Design review of a minibinder against a Mucilaginibacter plasmid stabilization protein

A lysine on a loop is the landmark of this site on the plasmid stabilization protein from Mucilaginibacter. It offers a binder a charged tip, a long aliphatic stem and an accessible backbone. The rest of the site includes a short strand and a helical surface that mixes hydrophobic and charged side chains.

The target sequence is: MAKEVILMPLALANYETIIEYLLSDWNEKVTNDFIKRFNQVCNFILDSPDIYPYIDKVKRVQRCVLTKHNVIYFVVTPDAVKILTIFDSRQNPEKLLSVF

The starting design is a minibinder of 94 residues: QNFEEVVAEFLGKLFKGKLGKKELKKELYIFLIKAVKALEKLAEEEDEENEEEKEELFDILFNFFLDFISAVKKGDFDKVKKNINKFKKELAAR

Co-folded model of the target and the binder:
């Protein structure tokens, strides 16, 4: 079973951009709530990764909705859950671009 | 099947059935798949006139989902019941 969650470079950049947006356009409480939920969901993916739908069965990419605006895309390896991207619909008006 | 219906179906099995440990794990797994699917369907619904209301509903369901699963996995059924009562009250208040 995977023992850790790793944010790949693009996902880390996505995460930082989301945090900056929440601090700028909202407030610290909303930002902290997002951070808390993100961490809770990462742990949930570690515990039960195979319940999440595949978007690409060949590349084995799965998705997990985090908020109405955010979707996590990830792959599971024997050692880790690797988060590839964190999509934010508020910064991308076309939802179809979330995974291409 | 919406998220509330998925929860009700699982609760029926959880509290009315005398599930062994293996059977509980199987039913929990089925519940998790159905619940995730229902939450994703809700997240994908677009309603420009009621977007804020839909976002609030999603957050209520998602927070319940996380708390509920944590309590079920720990076998803390007093907390499970408290989570369900809070959930019903939050939904009724809308």
């Amino acid at each position: 079973m995977a023992k850790e969650v790793i944010l790949m470079p693009l996902a880390l950049a996505n995460y930082e951009t989301i945090i900056e947006y929440l601090l700028s356009d909202w407030n610290e409480k909303v930002t902290n709530d997002f951070i808390k939920r993100f961490n809770q969901v990462c742990n949930f993916i570690l515990d039960s990764p195979d319940i999440y739908p595949y978007i690409d069965k060949v590349k084995r990419v799965q998705r997990c909705v985090l908020t109405k605006h955010n979707v996590i895309y990830f792959v599971v390896t024997p050692d880790a859950v690797k988060i590839l991207t964190i999509f934010d619909s508020r910064q991308n008006p076309e939802k179809l671009l979330s995974v291409f | 099947q919406n998220f509330e219906e998925v929860v009700a179906e699982f609760l029926g099995k959880l509290f009315k059935g005398k599930l062994g440990k293996k059977e509980l794990k199987k039913e929990l797994y089925i519940f998790l798949i159905k619940a995730v699917k229902a939450l994703e369907k809700l997240a994908e619904e677009e309603d420009e006139e009621n977007e804020e209301e839909k976002e609030e509903l999603f957050d209520i369901l998602f927070n319940f989902f996380l708390d509920f699963i944590s309590a079920v996995k720990k076998g803390d059924f007093d907390k499970v019941k408290k989570n369900i009562n809070k959930f019903k009250k939050e939904l009724a208040a809308r």

All structures and effects on binding described here come from computation, not from measurement.

The binder meets the target mainly through its second and third helices. On helix 2, Tyr29, Leu32, Ile33 and Val36 gather around target Ile51. On helix 3, Phe58 lies against the target strand, Phe62 against target Arg37 and Val41, and Phe65 and Ile69 against target Phe44. The end of helix 2, the connecting loop and the start of helix 3 surround the landmark lysine, target Lys68. Each variant is made from the best design so far, initially the starting design, and is compared with it.

Mutating binder Glu44 to Ile, at the end of helix 2, is expected to hurt badly. The glutamate forms a salt bridge with target Arg63, whereas the isoleucine finds no lasting partner. The binder also shifts, so that its Leu32 leaves target Phe44 and its Glu55 no longer rests on target Lys68. The cost may owe as much to this wider movement as to the missing charge.

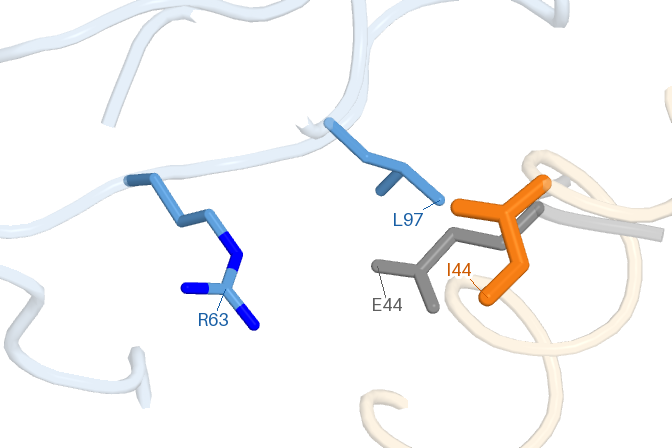
Binder Glu44 to Ile, with the old side chain in gray, the new one in orange, and target Arg63 and Leu97 in blue. The close-ups each come from a single predicted structure, whose polar contacts are dashed; only those that persist from model to model count as bonds in the text.

A variant combining binder Tyr29 to Ala with Glu51 to Arg underperforms severely in silico. Tyr29 covers target Asp50 and Ile51, and Glu51, early in helix 3, pairs with target Lys68. The variant cannot be placed reliably on the target. Lost packing and a positive charge facing the lysine are both plausible causes.

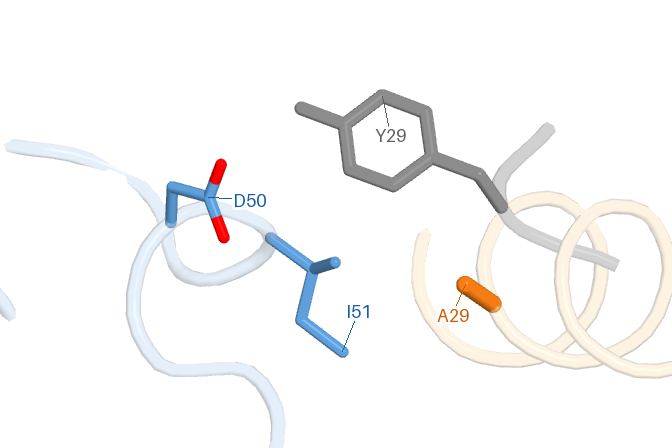
Binder Tyr29 to Ala, overlaid on the earlier pose, with target Asp50 and Ile51.

Shortening binder Glu45 to Asp, in the loop between the two helices, is expected to reduce affinity. The residue keeps its backbone hydrogen bond to target Lys68, but nearby binder Ala43 loses its own, while binder Lys73 gains a salt bridge to target Asp47. Since the charge is unchanged, altered loop geometry is a likely explanation.

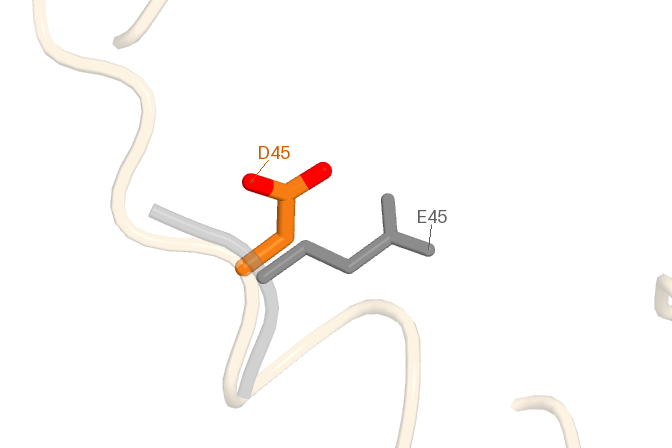
Binder Glu45 to Asp, with no target residue near enough to be drawn.

Together, binder Ile33 to Asp and Glu55 to Lys are expected to reduce affinity sharply. Ile33 rests on target Ile51, while Glu55, on helix 3, lies against target Lys68 and hydrogen bonds to His69. With both replaced, no dependable complex emerges. One mutation puts a carboxylate at a hydrophobic contact and the other brings like charges together, so either could be responsible.

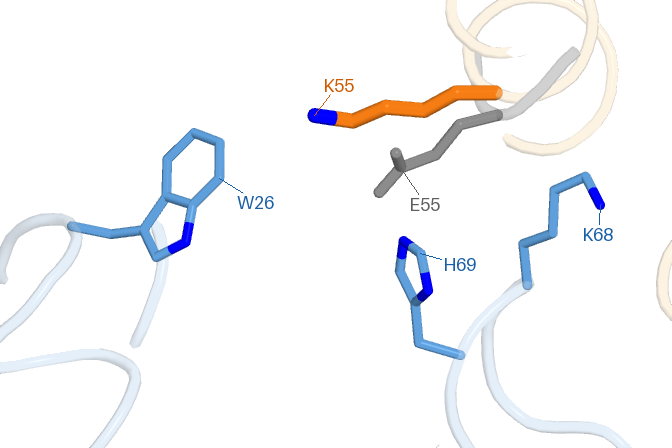
Binder Glu55 to Lys, overlaid on the earlier pose, with target Trp26, Lys68 and His69.

Pairing binder Glu45 to Asp with Phe58 to Gln is expected to hurt greatly. The original ring spans target Val65, Thr67 and Lys68, and the variant has no well-defined binding mode. Asp45 alone carries a smaller penalty, which suggests that replacing the broad ring with a polar amide adds substantial harm.

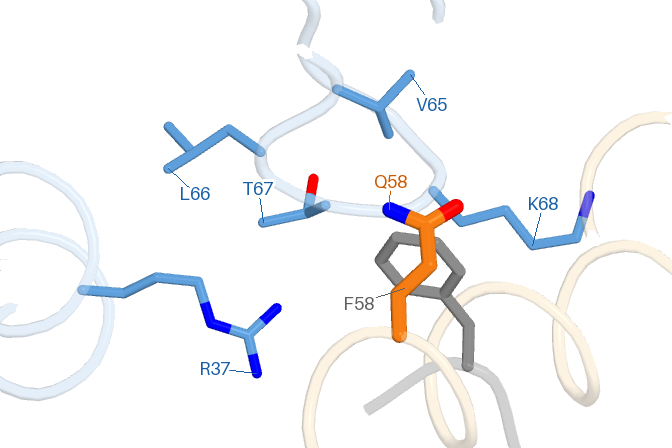
Binder Phe58 to Gln, overlaid on the earlier pose, with target Arg37 and Val65 through Lys68.

With binder Glu44 to Trp and Phe62 to Trp, the design underperforms in silico. Trp44 trades the salt bridge to target Arg63 for contact with target Val71. Trp62 still touches target Arg37 and Val41 and also reaches Cys64. Elsewhere, binder Glu40 settles against target Arg63 and binder Leu32 loses target Phe44. The larger rings may add local contact at the expense of overall fit.

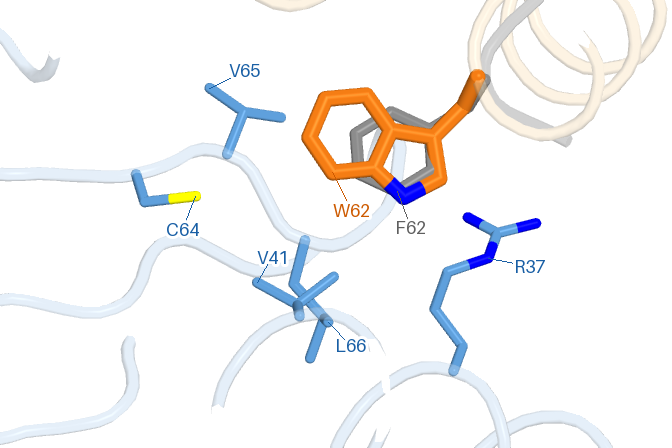
Binder Phe62 to Trp, with target Arg37, Val41, Cys64, Val65 and Leu66.

Binder Leu42 to Arg with Phe58 to Ala is expected to reduce affinity drastically. Leu42, on helix 2, only grazes target Lys68, whereas Phe58 covers the target strand. The variant's position on the target is uncertain. Removing the ring seems the likelier cause, though an arginine near the lysine could contribute.

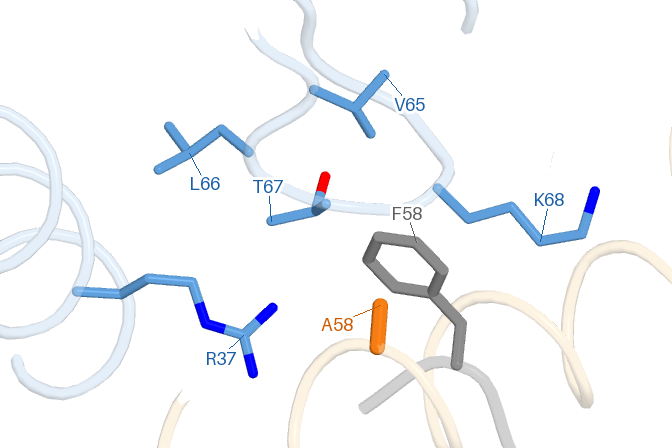
Binder Phe58 to Ala, overlaid on the earlier pose, with target Arg37 and Val65 through Lys68.

Changing binder Phe62 to Met, in the middle of helix 3, is expected to enhance affinity greatly. Methionine stays against target Arg37 but gives up Val41. Around it, binder Phe58 reaches target Leu66, binder Ala43 closes on target Lys68, and binder Asp59 adds a backbone hydrogen bond to target Arg37. A slimmer, flexible side chain probably lets its neighbors seat better. The salt bridge from binder Glu44 to target Arg63 disappears, so that pair seems dispensable here. This becomes the best design so far, and Met62 is carried forward.

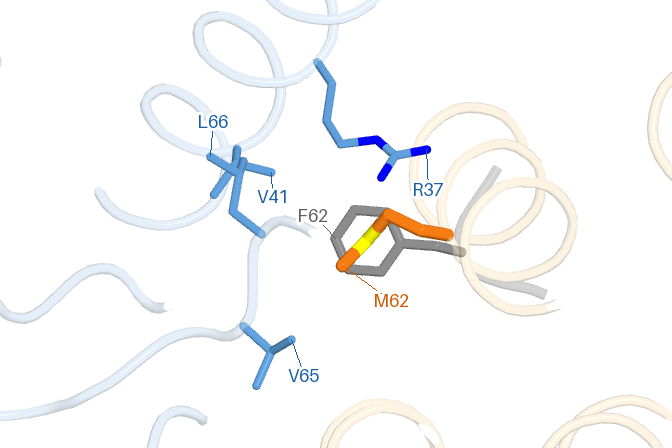
Binder Phe62 to Met, with target Arg37, Val41, Val65 and Leu66.

Mutating binder Ile69 to Thr, further along helix 3, is expected to hurt severely. The isoleucine leans on target Phe44, and the variant yields no trustworthy arrangement. A smaller, more polar side chain plausibly weakens this end of the interface when nothing else compensates.

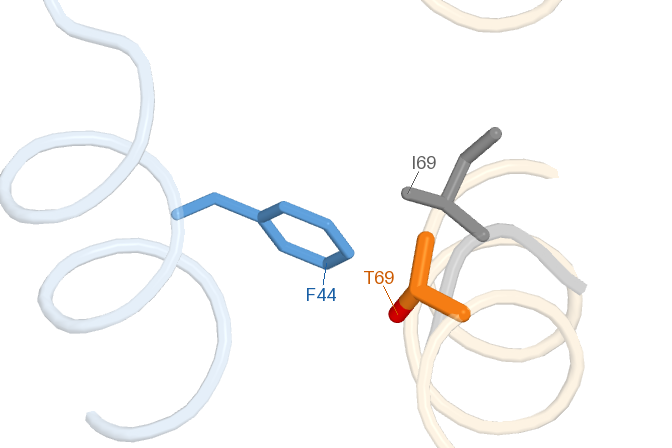
Binder Ile69 to Thr, overlaid on the earlier pose, with target Phe44.

The variant with binder Ala43 to Trp underperforms by a wide margin in silico. Near the end of helix 2, the alanine nestles against target Val65 and Lys68 and makes a backbone hydrogen bond to the lysine. With tryptophan, the binder cannot be positioned with any certainty, probably because so close an approach leaves no room for an indole.

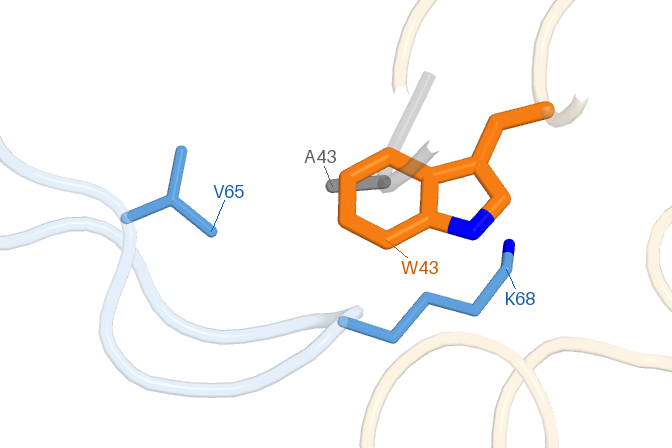
Binder Ala43 to Trp, overlaid on the earlier pose, with target Val65 and Lys68.

Combining binder Tyr29 to Arg with Lys54 to Arg is expected to reduce affinity steeply. Tyr29 touches target Ile51, and Lys54, on helix 3, lies along target Lys68. The new complex is too uncertain to show what either arginine does. Their broad, charged heads may suit these packing contacts poorly, but the two effects cannot be separated.

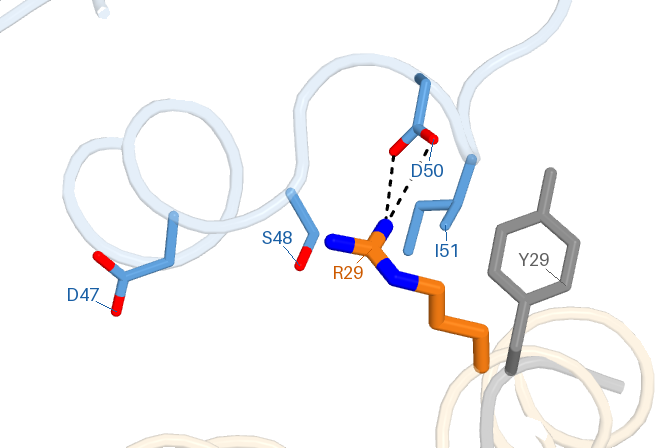
Binder Tyr29 to Arg, with target Asp47, Ser48, Asp50 and Ile51.

Binder Lys54 to Trp together with Asp59 to Gln is expected to hurt a great deal. Lys54 flanks target Lys68, while Asp59 holds target Arg37 through a salt bridge, packing and a backbone hydrogen bond. No clear binding mode remains. Glutamine cannot supply the negative charge, and tryptophan may crowd the target loop.

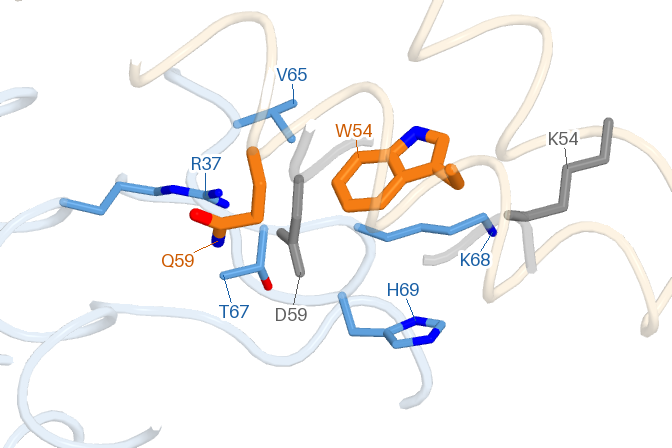
Binder Lys54 to Trp and Asp59 to Gln, overlaid on the earlier pose, with target Arg37, Val65, Thr67, Lys68 and His69.

A design carrying binder Tyr29 to Ile and Phe58 to Glu underperforms heavily in silico. Tyr29 rests on target Ile51 and Phe58 spans target Val65 through Lys68, but the variant has no reliable placement. Isoleucine at least stays hydrophobic, so the charge at position 58 is the stronger suspect. All three variants lacking Phe58 fare very poorly, although each has a second mutation.

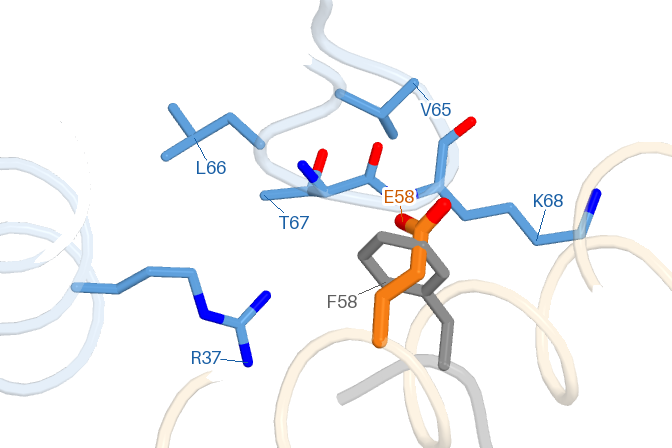
Binder Phe58 to Glu, overlaid on the earlier pose, with target Arg37 and Val65 through Lys68.

Joining binder Tyr29 to Arg with Asn63 to Asp is expected to reduce affinity. Arg29 exchanges packing on target Ile51 for a salt bridge with Asp50, and on helix 3, Asp63 turns a hydrogen bond with target Arg37 into a salt bridge. However, binder Ala43 and Phe58 stop packing against target Lys68, and binder Asp67 loses its hydrogen bond to target Gln40. The new charge pairs apparently do not repay these losses.

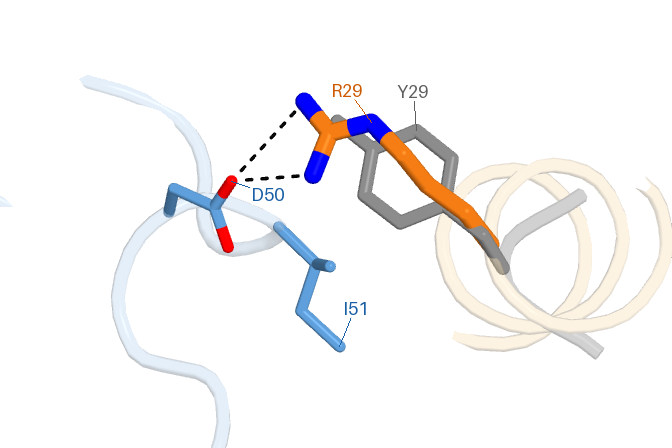
Binder Tyr29 to Arg, with target Asp50 and Ile51.

Binder Leu32 to Lys together with Ile69 to Thr is expected to help. Like the leucine, Lys32 lies against target Ile51, but it adds a salt bridge to target Asp47 and a hydrogen bond to Ser48. Thr69 keeps the contact with target Phe44. Binder Phe58 lets go of target Leu66, and binder Lys73 of target Ser48. Because Thr69 alone does so badly in the same background, the recovery is attributable to Lys32, whose polar contacts probably secure this end of the interface. Whether Thr69 adds anything beside it is unknown. This is now the best design so far, and both mutations are carried forward.

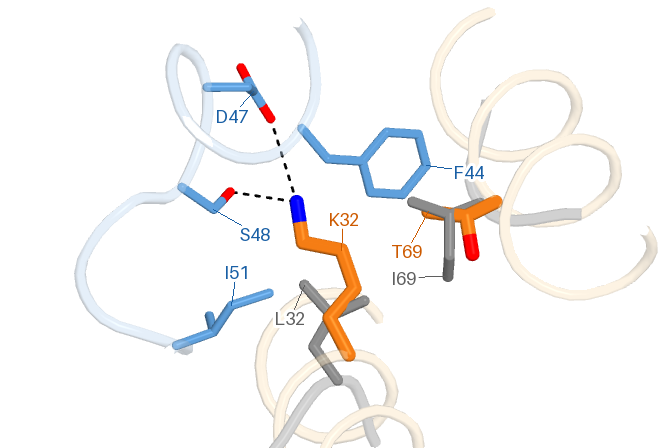
Binder Leu32 to Lys and Ile69 to Thr, with target Phe44, Asp47, Ser48 and Ile51.

Changing binder Ala38 to Glu, on helix 2, is expected to leave affinity about the same. Neither side chain makes a persistent contact with the target, which probably explains the tolerance. Small adjustments occur elsewhere: binder Glu40 pairs with target Arg63, for example, while binder Ala43 stops packing against target Lys68. The mutation is not kept.

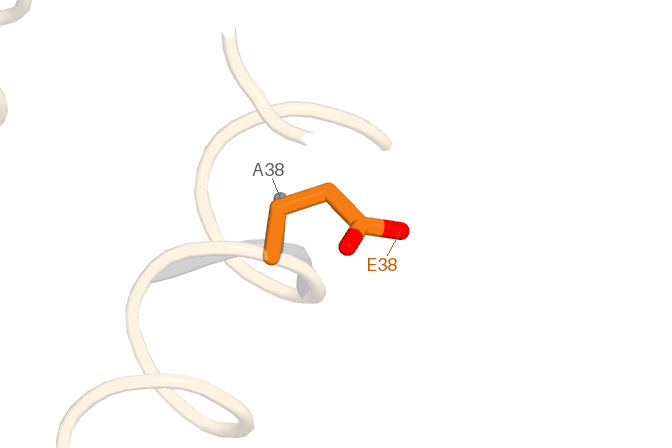
Binder Ala38 to Glu, with no target residue near enough to be drawn.

With binder Glu51 to Tyr, the design underperforms in silico. The glutamate forms a salt bridge with target Lys68 and a hydrogen bond with His69, whereas the tyrosine touches target Val30 and hydrogen bonds to Asp33. The binder shifts, and its Ala43 gains target Thr67 but loses Val65 and the backbone hydrogen bond to Lys68. The acid therefore seems to help hold the binder in register on the loop.

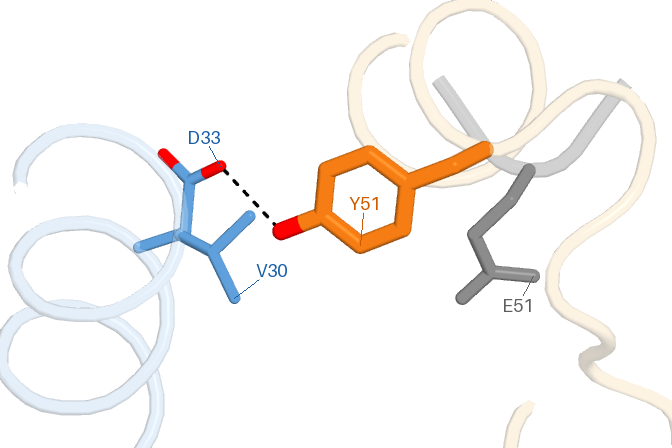
Binder Glu51 to Tyr, with the old binder overlaid on the new pose beside target Val30 and Asp33.

Pairing binder Leu42 to Ile with Leu66 to Phe is expected to reduce affinity sharply. Position 42 only brushes target Lys68 either way. On helix 3, Phe66 retains the leucine's contacts with target Gln40, Val41 and Phe44 and adds Arg37. Yet target Lys68 loses its packing with binder Ala43 and Glu51, as well as the backbone hydrogen bond with Ala43. The larger ring may lever the binder off the loop, or the branched isoleucine may disturb the end of helix 2.

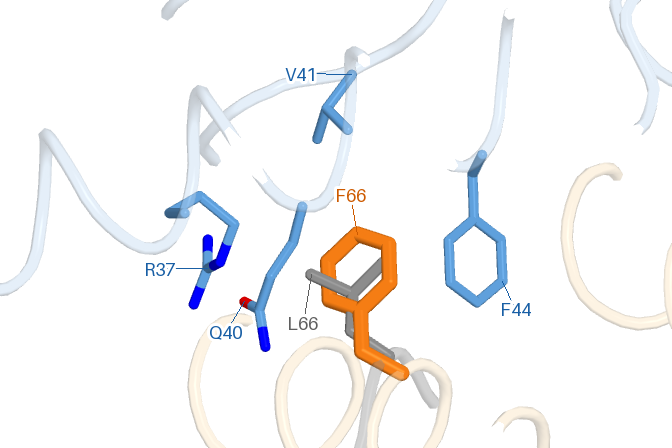
Binder Leu66 to Phe, with target Arg37, Gln40, Val41 and Phe44.

The best design overall carries Leu32 to Lys, Phe62 to Met and Ile69 to Thr. It far outperforms the starting design in silico, and its interface is predicted with confidence.

Its sequence is: QNFEEVVAEFLGKLFKGKLGKKELKKELYIFKIKAVKALEKLAEEEDEENEEEKEELFDILMNFFLDFTSAVKKGDFDKVKKNINKFKKELAAR

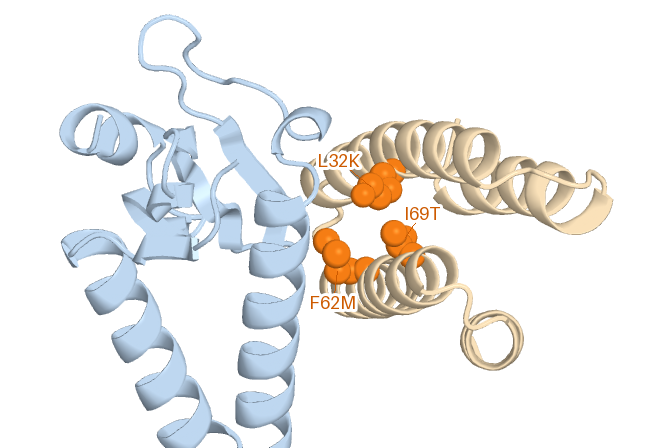
The whole final complex, with the target in pale blue, the binder in pale orange, and side chains that differ from the start as orange spheres.

The predictions favor a binder that closely surrounds target Lys68, with a small Ala43 and the loop residue Glu45 making backbone hydrogen bonds, Lys54 lying alongside, and the acids Glu51 and Glu55 engaging the lysine and target His69. They favor an aromatic Phe58 across the target strand, and a flexible Met62 beside target Arg37, supported by the acidic Asp59 and the neutral Asn63. Around target Ile51, the preferred arrangement is hydrophobic cover from binder Tyr29, Ile33 and Val36, with Lys32 both packing there and reaching target Asp47 and Ser48. Binder Phe65, Leu66 and position 69 cover target Phe44, with threonine at 69 tolerated only in the company of Lys32 among these variants.

The predictions argue against bulk at binder position 43, large rings at 62 and hydrophobic replacements for Glu44. Less directly, because the evidence comes from paired mutations, they disfavor removing the ring at 58, enlarging Leu66, placing an acid at 33 and putting positive charges at 51 or 55. Added contacts elsewhere tend not to pay when they loosen the modelled hold on target Lys68.